Side-chain replacements in a nanobody against a CHAP domain-containing protein

Target, a CHAP domain-containing protein from Pseudomonadota (possibly one domain of it): MVNVDEFADELRANAGKISQRQCATYVRKALAAGGANTDAHPAEAKNYGSLLARNGYSIVPIDEPERFIPKKGDIVVFQPAKGGNKAGHIQGYDGKNWVSDFVQTGFWPGPVYRRERPSYVVYRP

Starting nanobody (VHH), the binder: QVQLQESGGGSVQAGGSLRLSCVASGSIFRISDMDWYRQAPGKQRELVAGINRFGAADYGDFVKGRFTISRDNAKNTVYLQMDSLKPEDTAVYYCAAVLIRGGPIVGKYWGHGTQVTVSS

Predicted structure:
């Protein structure tokens, strides 16, 4: 059972100064701080669904990502957007903001993802 | 009421540098994500760089480390430092301000553009 308070605290503490290329590393470290087993983790953010599933995360279906009401500890895994990082993207909700290796303004990590709207899956512990 | 004014465009030889500025009027700059776009004749407008209201930056693939976006909230200004310019960077460059409130975009504002011309 992942401790969402420890996850969120670690995620927020490390964010805000680091490039997008490190989102998987940052979210993974926060998962570990929350008590998740991150052994044998995937290399790329886009493949993190299996790691989350074996740590007891369930998929949350949503229709309108911009109007989705997240809960602390929610995680989104994105497939790559055209013009973005080929590894995809992963982010966690800290209770106030979506956070990866930086603090995001909204559900989409930036203007490329907001424009391209690649597929994604929302996970909840 | 939100107006964006770009400056710093001009002509430069390949390999040169330019620094674009975009000054926002009104009080919404500090709560806006700021983007630079460009459009060459006959081409679609494309994202060059964006910087969110917290200072996190993102770049289009073609930039490849040559451009740097930054913002100065005290001056209500976003900058685009363009180094190692190539003729294919020739375009009109536009500043945009994007307001996101609670989740959805609630406003998007565009500047008038500034011409950048890079000769071989």
């Amino acid at each position: 059972m992942v401790n969402v308070d420890e996850f969120a605290d670690e995620l927020r503490a490390n964010a805000g100064k680091i490039s997008q290329r490190q989102c998987a590393t940052y979210v993974r470290k926060a998962l570990a701080a929350g008590g998740a087993n991150t052994d044998a983790h995937p290399a790329e953010a886009k493949n993190y669904g299996s790691l989350l599933a074996r740590n007891g995360y369930s998929i949350v279906p949503i229709d309108e990502p911009e109007r989705f009401i997240p809960k602390k500890g929610d995680i989104v895994v994105f497939q790559p957007a055209k013009g973005g990082n080929k590894a995809g993207h992963i982010q966690g909700y800290d209770g106030k903001n979506w956070v990866s290796d930086f603090v995001q303004t909204g559900f989409w990590p930036g203007p490329v993802y907001r424009r391209e709207r690649p597929s994604y899956v929302v996970y909840r512990p | 009421q939100v107006q964006l004014q770009e400056s710093g465009g001009g002509s430069v030889q390949a390999g040169g540098s330019l620094r674009l500025s975009c000054v926002a009027s009104g009080s919404i700059f500090r709560i806006s994500d700021m983007d630079w776009y460009r459009q060459a004749p006959g081409k679609q407008r494309e994202l060059v760089a964006g910087i969110n209201r917290f200072g996190a930056a993102d770049y289009g693939d073609f930039v490849k480390g040559r451009f740097t976006i930054s913002r100065d909230n005290a001056k209500n200004t976003v900058y685009l430092q363009m180094d190692s310019l190539k003729p294919e960077d020739t375009a009109v460059y536009y500043c945009a301000a994007v307001l996101i409130r609670g989740g959805p975009i609630v406003g998007k504002y565009w500047g008038h553009g500034t011409q950048v011309t890079v000769s071989s």

The site centres on a target loop running from F102 to G110 and the helical stretch after it, which holds P111 and R114. In the starting design, binder D33 in CDR1 lies against target T105, hydrogen bonds to it and forms a salt bridge with target R114. In CDR2, N52 hydrogen bonds to the backbone of target V103, F54 rests on target V103 and Q104, and A56 meets target F102. In CDR3, I100, P104 and I105 contact target T105, E66 and R114 respectively. Binder D35 and L47 sit against target P111, and binder D61 touches target G83.

Residues are numbered sequentially along each chain, without an antibody numbering scheme. All structures and changes in binding come from a model's prediction of each complex, and none is measured. Each variant is built on the running best, initially the starting design, and compared with it.

N52K+A57P+V98T comes out far behind in the prediction. The model finds no reliable placement for the nanobody, so the new contacts are unknown. Before the change, binder A57 in CDR2 has no steady contact and V98 in CDR3 only grazes target R114, whereas N52 hydrogen bonds to the target backbone. A long lysine may be unable to keep that bond, and proline could distort CDR2, but the effects cannot be separated.

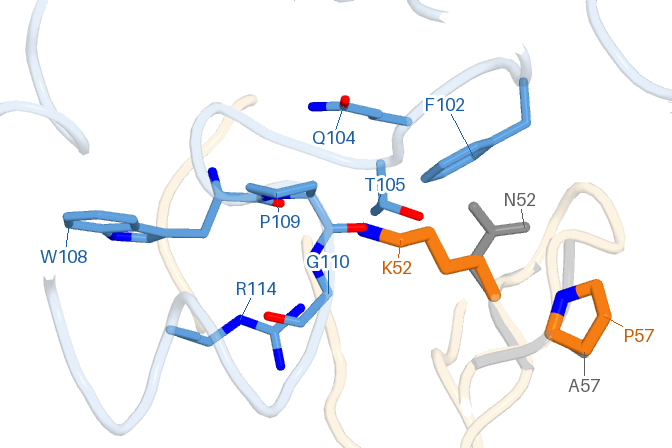
N52K and A57P laid onto the earlier design's pose near target F102, Q104, T105 and W108, with old side chains gray, new ones orange and target residues blue. Throughout, dashed lines are the polar contacts of just the one model drawn; some don't hold up in repeat predictions, and the text doesn't count them.

With F54I alone, computed binding goes down sharply. The CDR2 phenylalanine offers a broad, flat ring to target V103 and Q104, and with isoleucine the complex is no longer modelled with confidence. The smaller, branched side chain probably cannot cover this part of the loop in the same way.

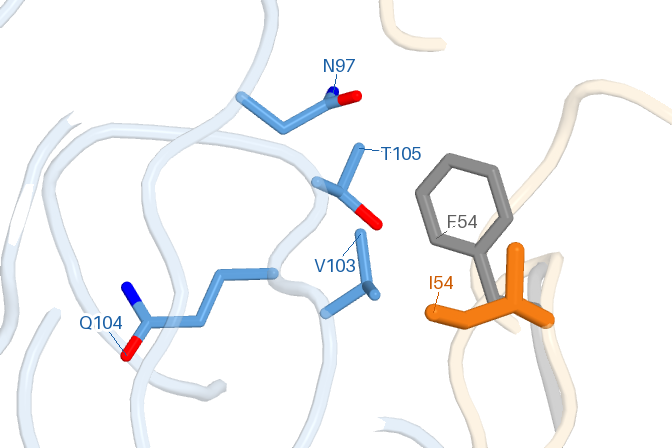
F54I laid onto the earlier design's pose, with target N97, V103, Q104 and T105.

N52V+R53Y+I100V also falls far behind in the prediction, and its binding position is uncertain. Valine at binder position 52 has no polar side-chain group to bond with the backbone of target V103. The other replacements alter the surroundings of target T105, which binder R53 brushes and I100 lies against. Losing N52 is a plausible cause, though this variant does not isolate it.

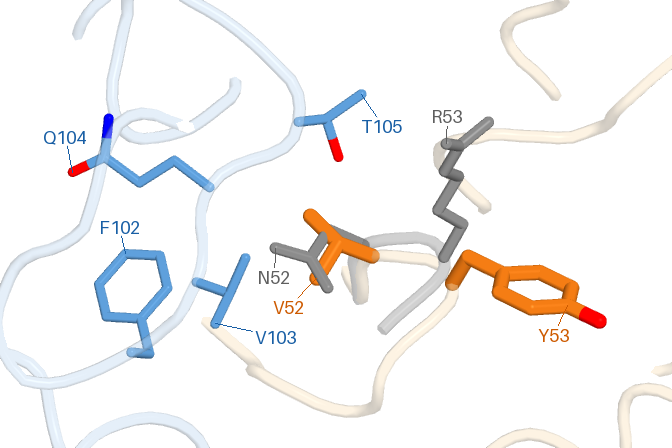
N52V and R53Y laid onto the earlier design's pose, with target F102, V103, Q104 and T105.

A56M brings a large drop in computed binding. The methyl group of this CDR2 alanine sits against target F102, while the methionine variant has no dependable docked structure. Methionine often pairs well with aromatic rings, so the likely problem is a lack of room.

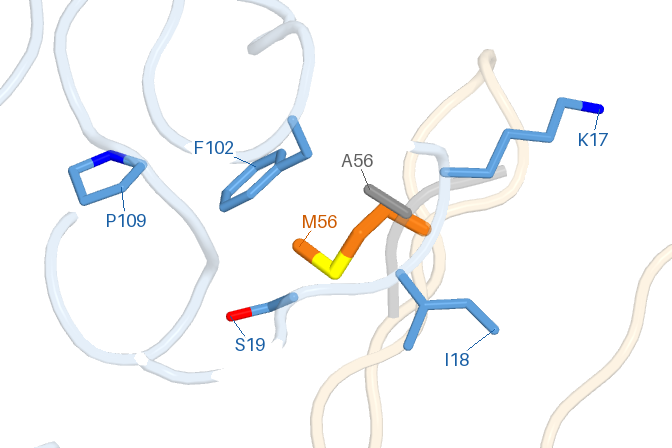
A56M with target K17, I18, S19, F102 and P109.

G102L leaves computed binding about level and is not carried forward. The CDR3 glycine only skims target E66, whereas leucine reaches target P70 and Y93 and makes a backbone-to-backbone hydrogen bond with target F107. Elsewhere, target R114 gains a contact with binder I100 and loses its salt bridge with binder D33. The gains and the loss may offset each other; added contacts alone do not ensure a better prediction.

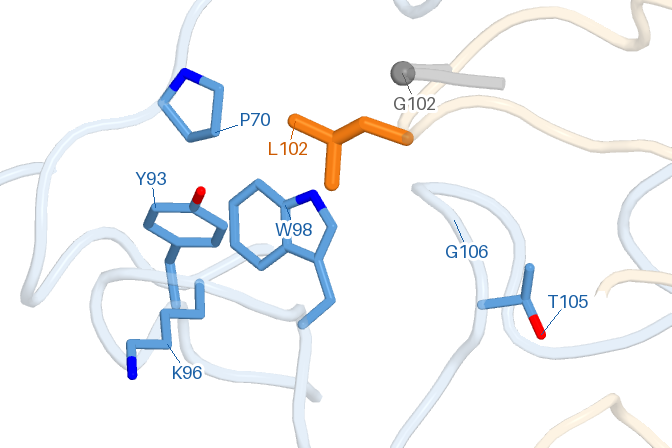
G102L with target P70, Y93, K96, W98, T105 and G106.

G50V puts the design far behind in the prediction. Binder G50, in CDR2, has no steady contact with the target, and the variant cannot be placed reliably, so contacts do not explain the result. Glycine may be needed here to leave space for neighbouring side chains or to preserve the shape of CDR2.

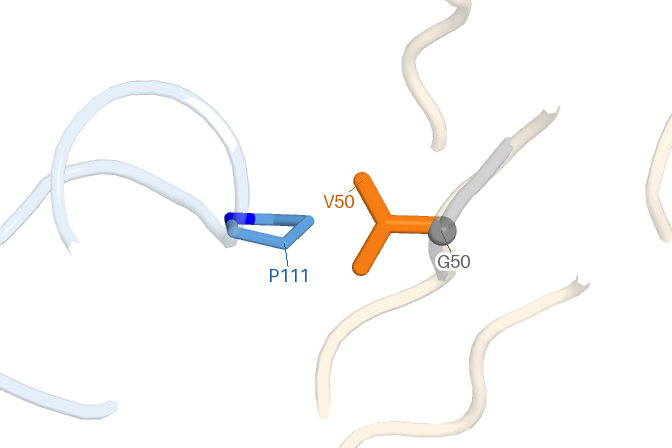
G50V laid onto the earlier design's pose, with target P111.

Computed binding falls steeply with F54L. No trustworthy arrangement replaces the one in which the binder's ring covers target V103 and Q104. Leucine branches farther from the backbone than isoleucine and fares similarly, which points to the missing ring more than to the position of the branch.

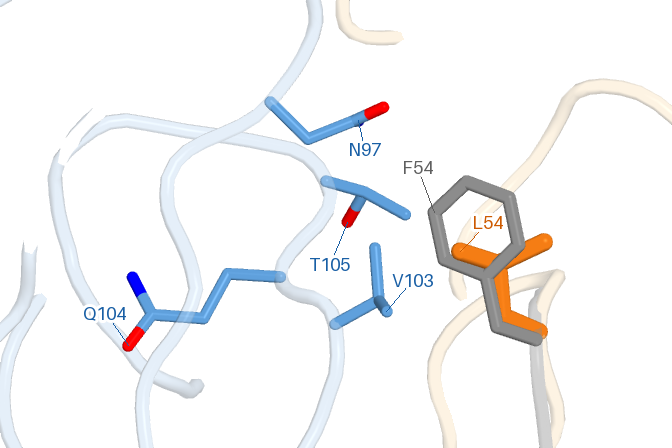
F54L with target N97, V103, Q104 and T105.

P104V comes out far behind the running best in the prediction. This CDR3 proline lies against target E66, in a helix, and with valine the model is unsure where the nanobody sits. Valine removes the proline ring's constraint on the backbone and puts a branched, nonpolar group near an acidic side chain. Either change could be unfavorable.

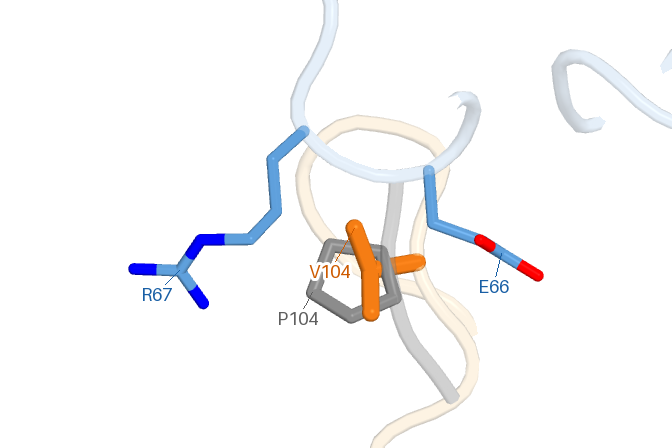
P104V laid onto the earlier design's pose, with target E66 and R67.

With A56V, computed binding goes down, though less than with methionine. Valine keeps the contact with target F102 and adds target K17 and I18, while binder D35 gains a salt bridge with target R114. These gains do not account for the decline. One reading is that even a modestly larger side chain nudges CDR2 out of its preferred seat.

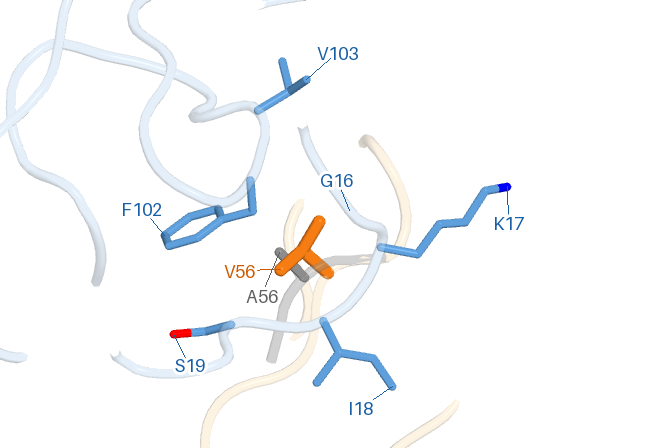
A56V with target G16, K17, I18, S19, F102 and V103.

F54V trails by a wide margin in the prediction and yields no convincing complex. Valine has even less reach toward target V103 and Q104 than isoleucine or leucine. Together, these single replacements suggest that being hydrophobic is not enough at binder position 54, and that the size or flat face of phenylalanine matters.

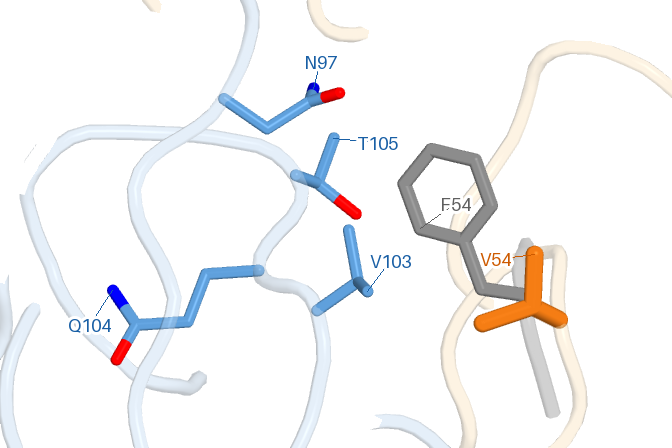
F54V laid onto the earlier design's pose, with target N97, V103, Q104 and T105.

D58L sends computed binding far down. The CDR2 aspartate has no consistent target contact in the starting design, and the leucine variant's placement is unreliable, so no specific lost interaction explains the drop. The position may need a polar or acidic group, perhaps because it is partly exposed to water.

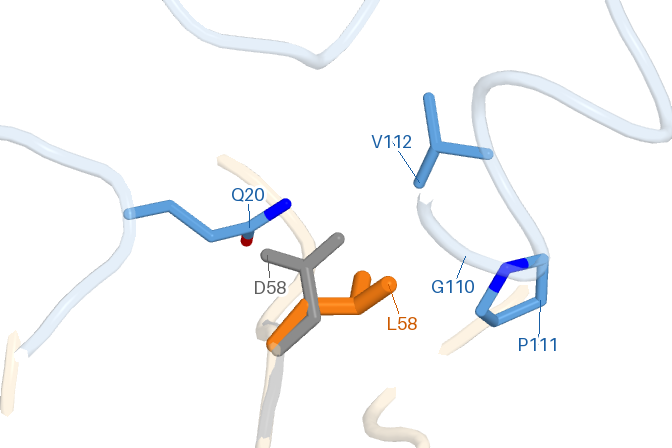
D58L laid onto the earlier design's pose, with target Q20, G110, P111 and V112.

A56L lands far behind in the prediction, leaving the starting design as the running best. Where alanine fits against target F102, leucine gives no well-defined binding mode. The pattern suggests a size limit at binder position 56: valine is accommodated at a cost, and the longer leucine and methionine cost much more.

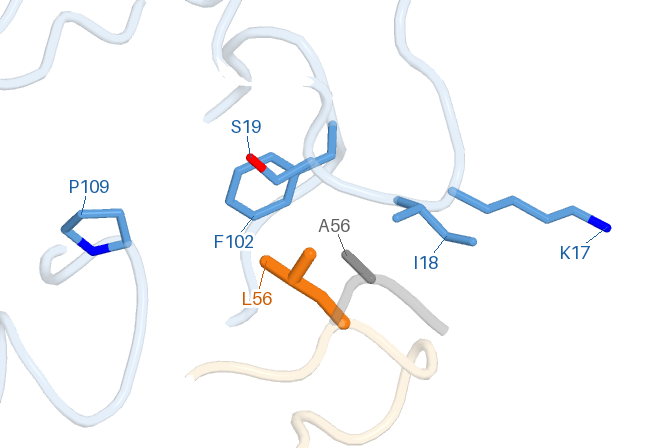
A56L with target K17, I18, S19, F102 and P109.

G103A comes out ahead in the prediction and becomes the running best. The CDR3 glycine hardly reaches target E66, but alanine settles against both P65 and E66 in that helix. Binder G102 gains a backbone-to-backbone hydrogen bond with target F107, and binder I100 now contacts target R114, which loses its salt bridge with binder D33. Much the same rearrangement accompanies G102L without a benefit, so the advantage may lie in the methyl group's fit against the helix, or in a less flexible CDR3.

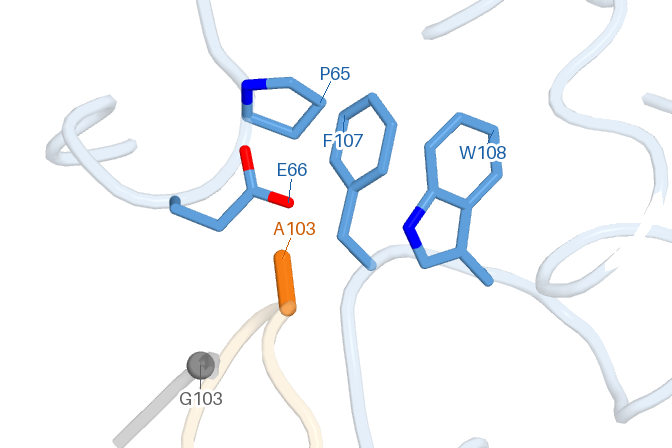
G103A with target P65, E66, F107 and W108.

Adding G50T+F54Y+G55E to the design carrying G103A makes computed binding go down sharply, and the model no longer settles on a complex. All three lie in CDR2. Threonine adds a branched side chain at position 50, as the unfavorable valine does. Tyrosine adds a hydroxyl to the ring that covers target V103 and Q104, and glutamate replaces a glycine that grazes target K17. Any of them could be responsible, so this variant does not show whether tyrosine alone is tolerated.

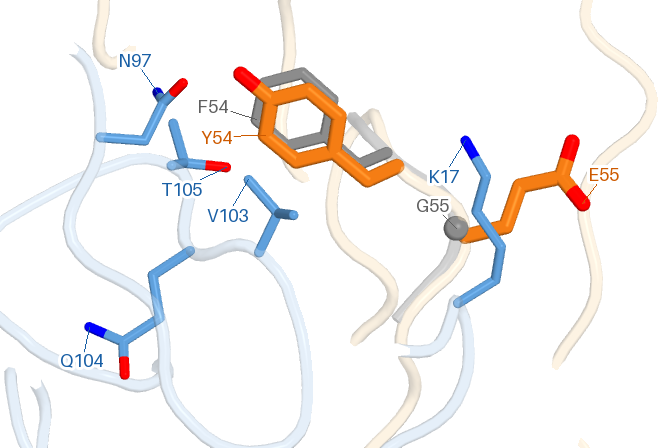
F54Y and G55E laid onto the earlier design's pose, with target K17, N97, V103, Q104 and T105.

With P104S, computed binding goes up, and the replacement joins G103A in the running best. Serine makes only a glancing contact with target E66, less than proline does, but the backbone of neighbouring binder A103 gains a hydrogen bond to target W108. A small, polar residue may let CDR3 adjust to form that bond. The bulkier valine also removes the proline ring yet fares badly, although it is tested without G103A, so the comparison is imperfect.

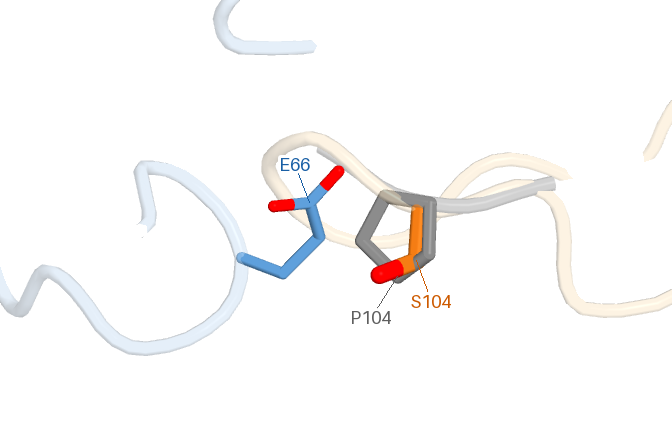
P104S with target E66.

I31E+R53K+D58E moves ahead in the prediction, and all three replacements are kept. Binder position 31, in CDR1, has no steady target contact before or after. In CDR2, K53 rests on target T105 as R53 does in the preceding design. There, binder D58 only brushes target G110, P111 and V112, whereas the longer E58 lies against P111. Extra reach with the same charge is a plausible source of the gain and is consistent with the poor result for leucine, but no variant tests D58E alone.

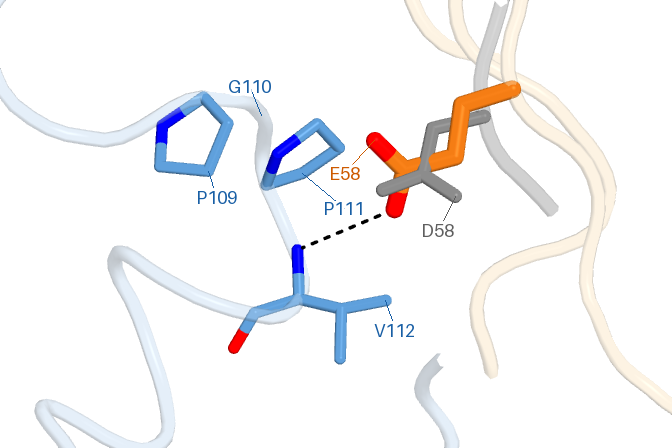
D58E with target P109, G110, P111 and V112.

The best design overall carries I31E+R53K+D58E+G103A+P104S. It comes out far ahead of the starting design in the prediction, and its interface is modelled with confidence.

Final nanobody: QVQLQESGGGSVQAGGSLRLSCVASGSIFRESDMDWYRQAPGKQRELVAGINKFGAAEYGDFVKGRFTISRDNAKNTVYLQMDSLKPEDTAVYYCAAVLIRGASIVGKYWGHGTQVTVSS

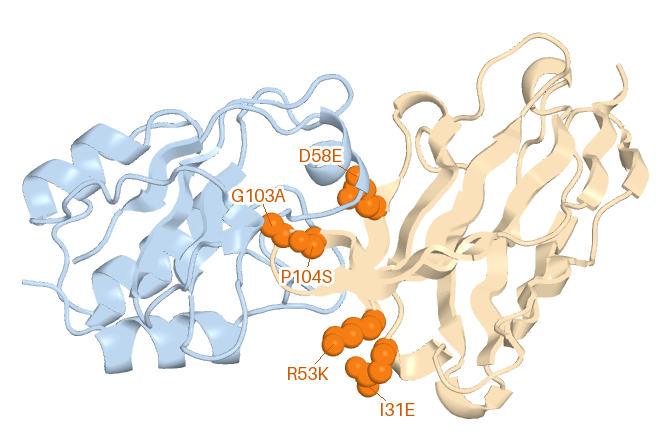
The whole final complex, with the target pale blue, the binder pale orange and the side chains that differ from the start as orange spheres.

The predictions favor a binder that holds the target's F102 to G110 loop through both side-chain packing and hydrogen bonds to its backbone. In CDR2, that means phenylalanine at 54 over target V103 and Q104, and a small alanine at 56 against target F102, where the final model also shows a backbone bond to target K17. Binder N52 supplies a polar group for the backbone of target V103, though it is only ever replaced alongside other residues. Binder D33, K53 and I100 surround target T105, binder L47 and an acidic E58 meet target P111, and the hydrophobic binder residues I100 and I105 lie against target R114. The salt bridge from binder D33 to that arginine appears dispensable.

In CDR3, the predictions favor small residues: alanine at 103 against target P65, E66 and F107, with serine beside it at 104, in a loop whose backbone bonds to target F107 and W108. They disfavor aliphatic replacements for binder F54, side chains larger than alanine at 56, leucine at 58, and valine at 50 or 104. Positions 50 and 58 also show that a binder residue with no steady target contact is not necessarily free to change.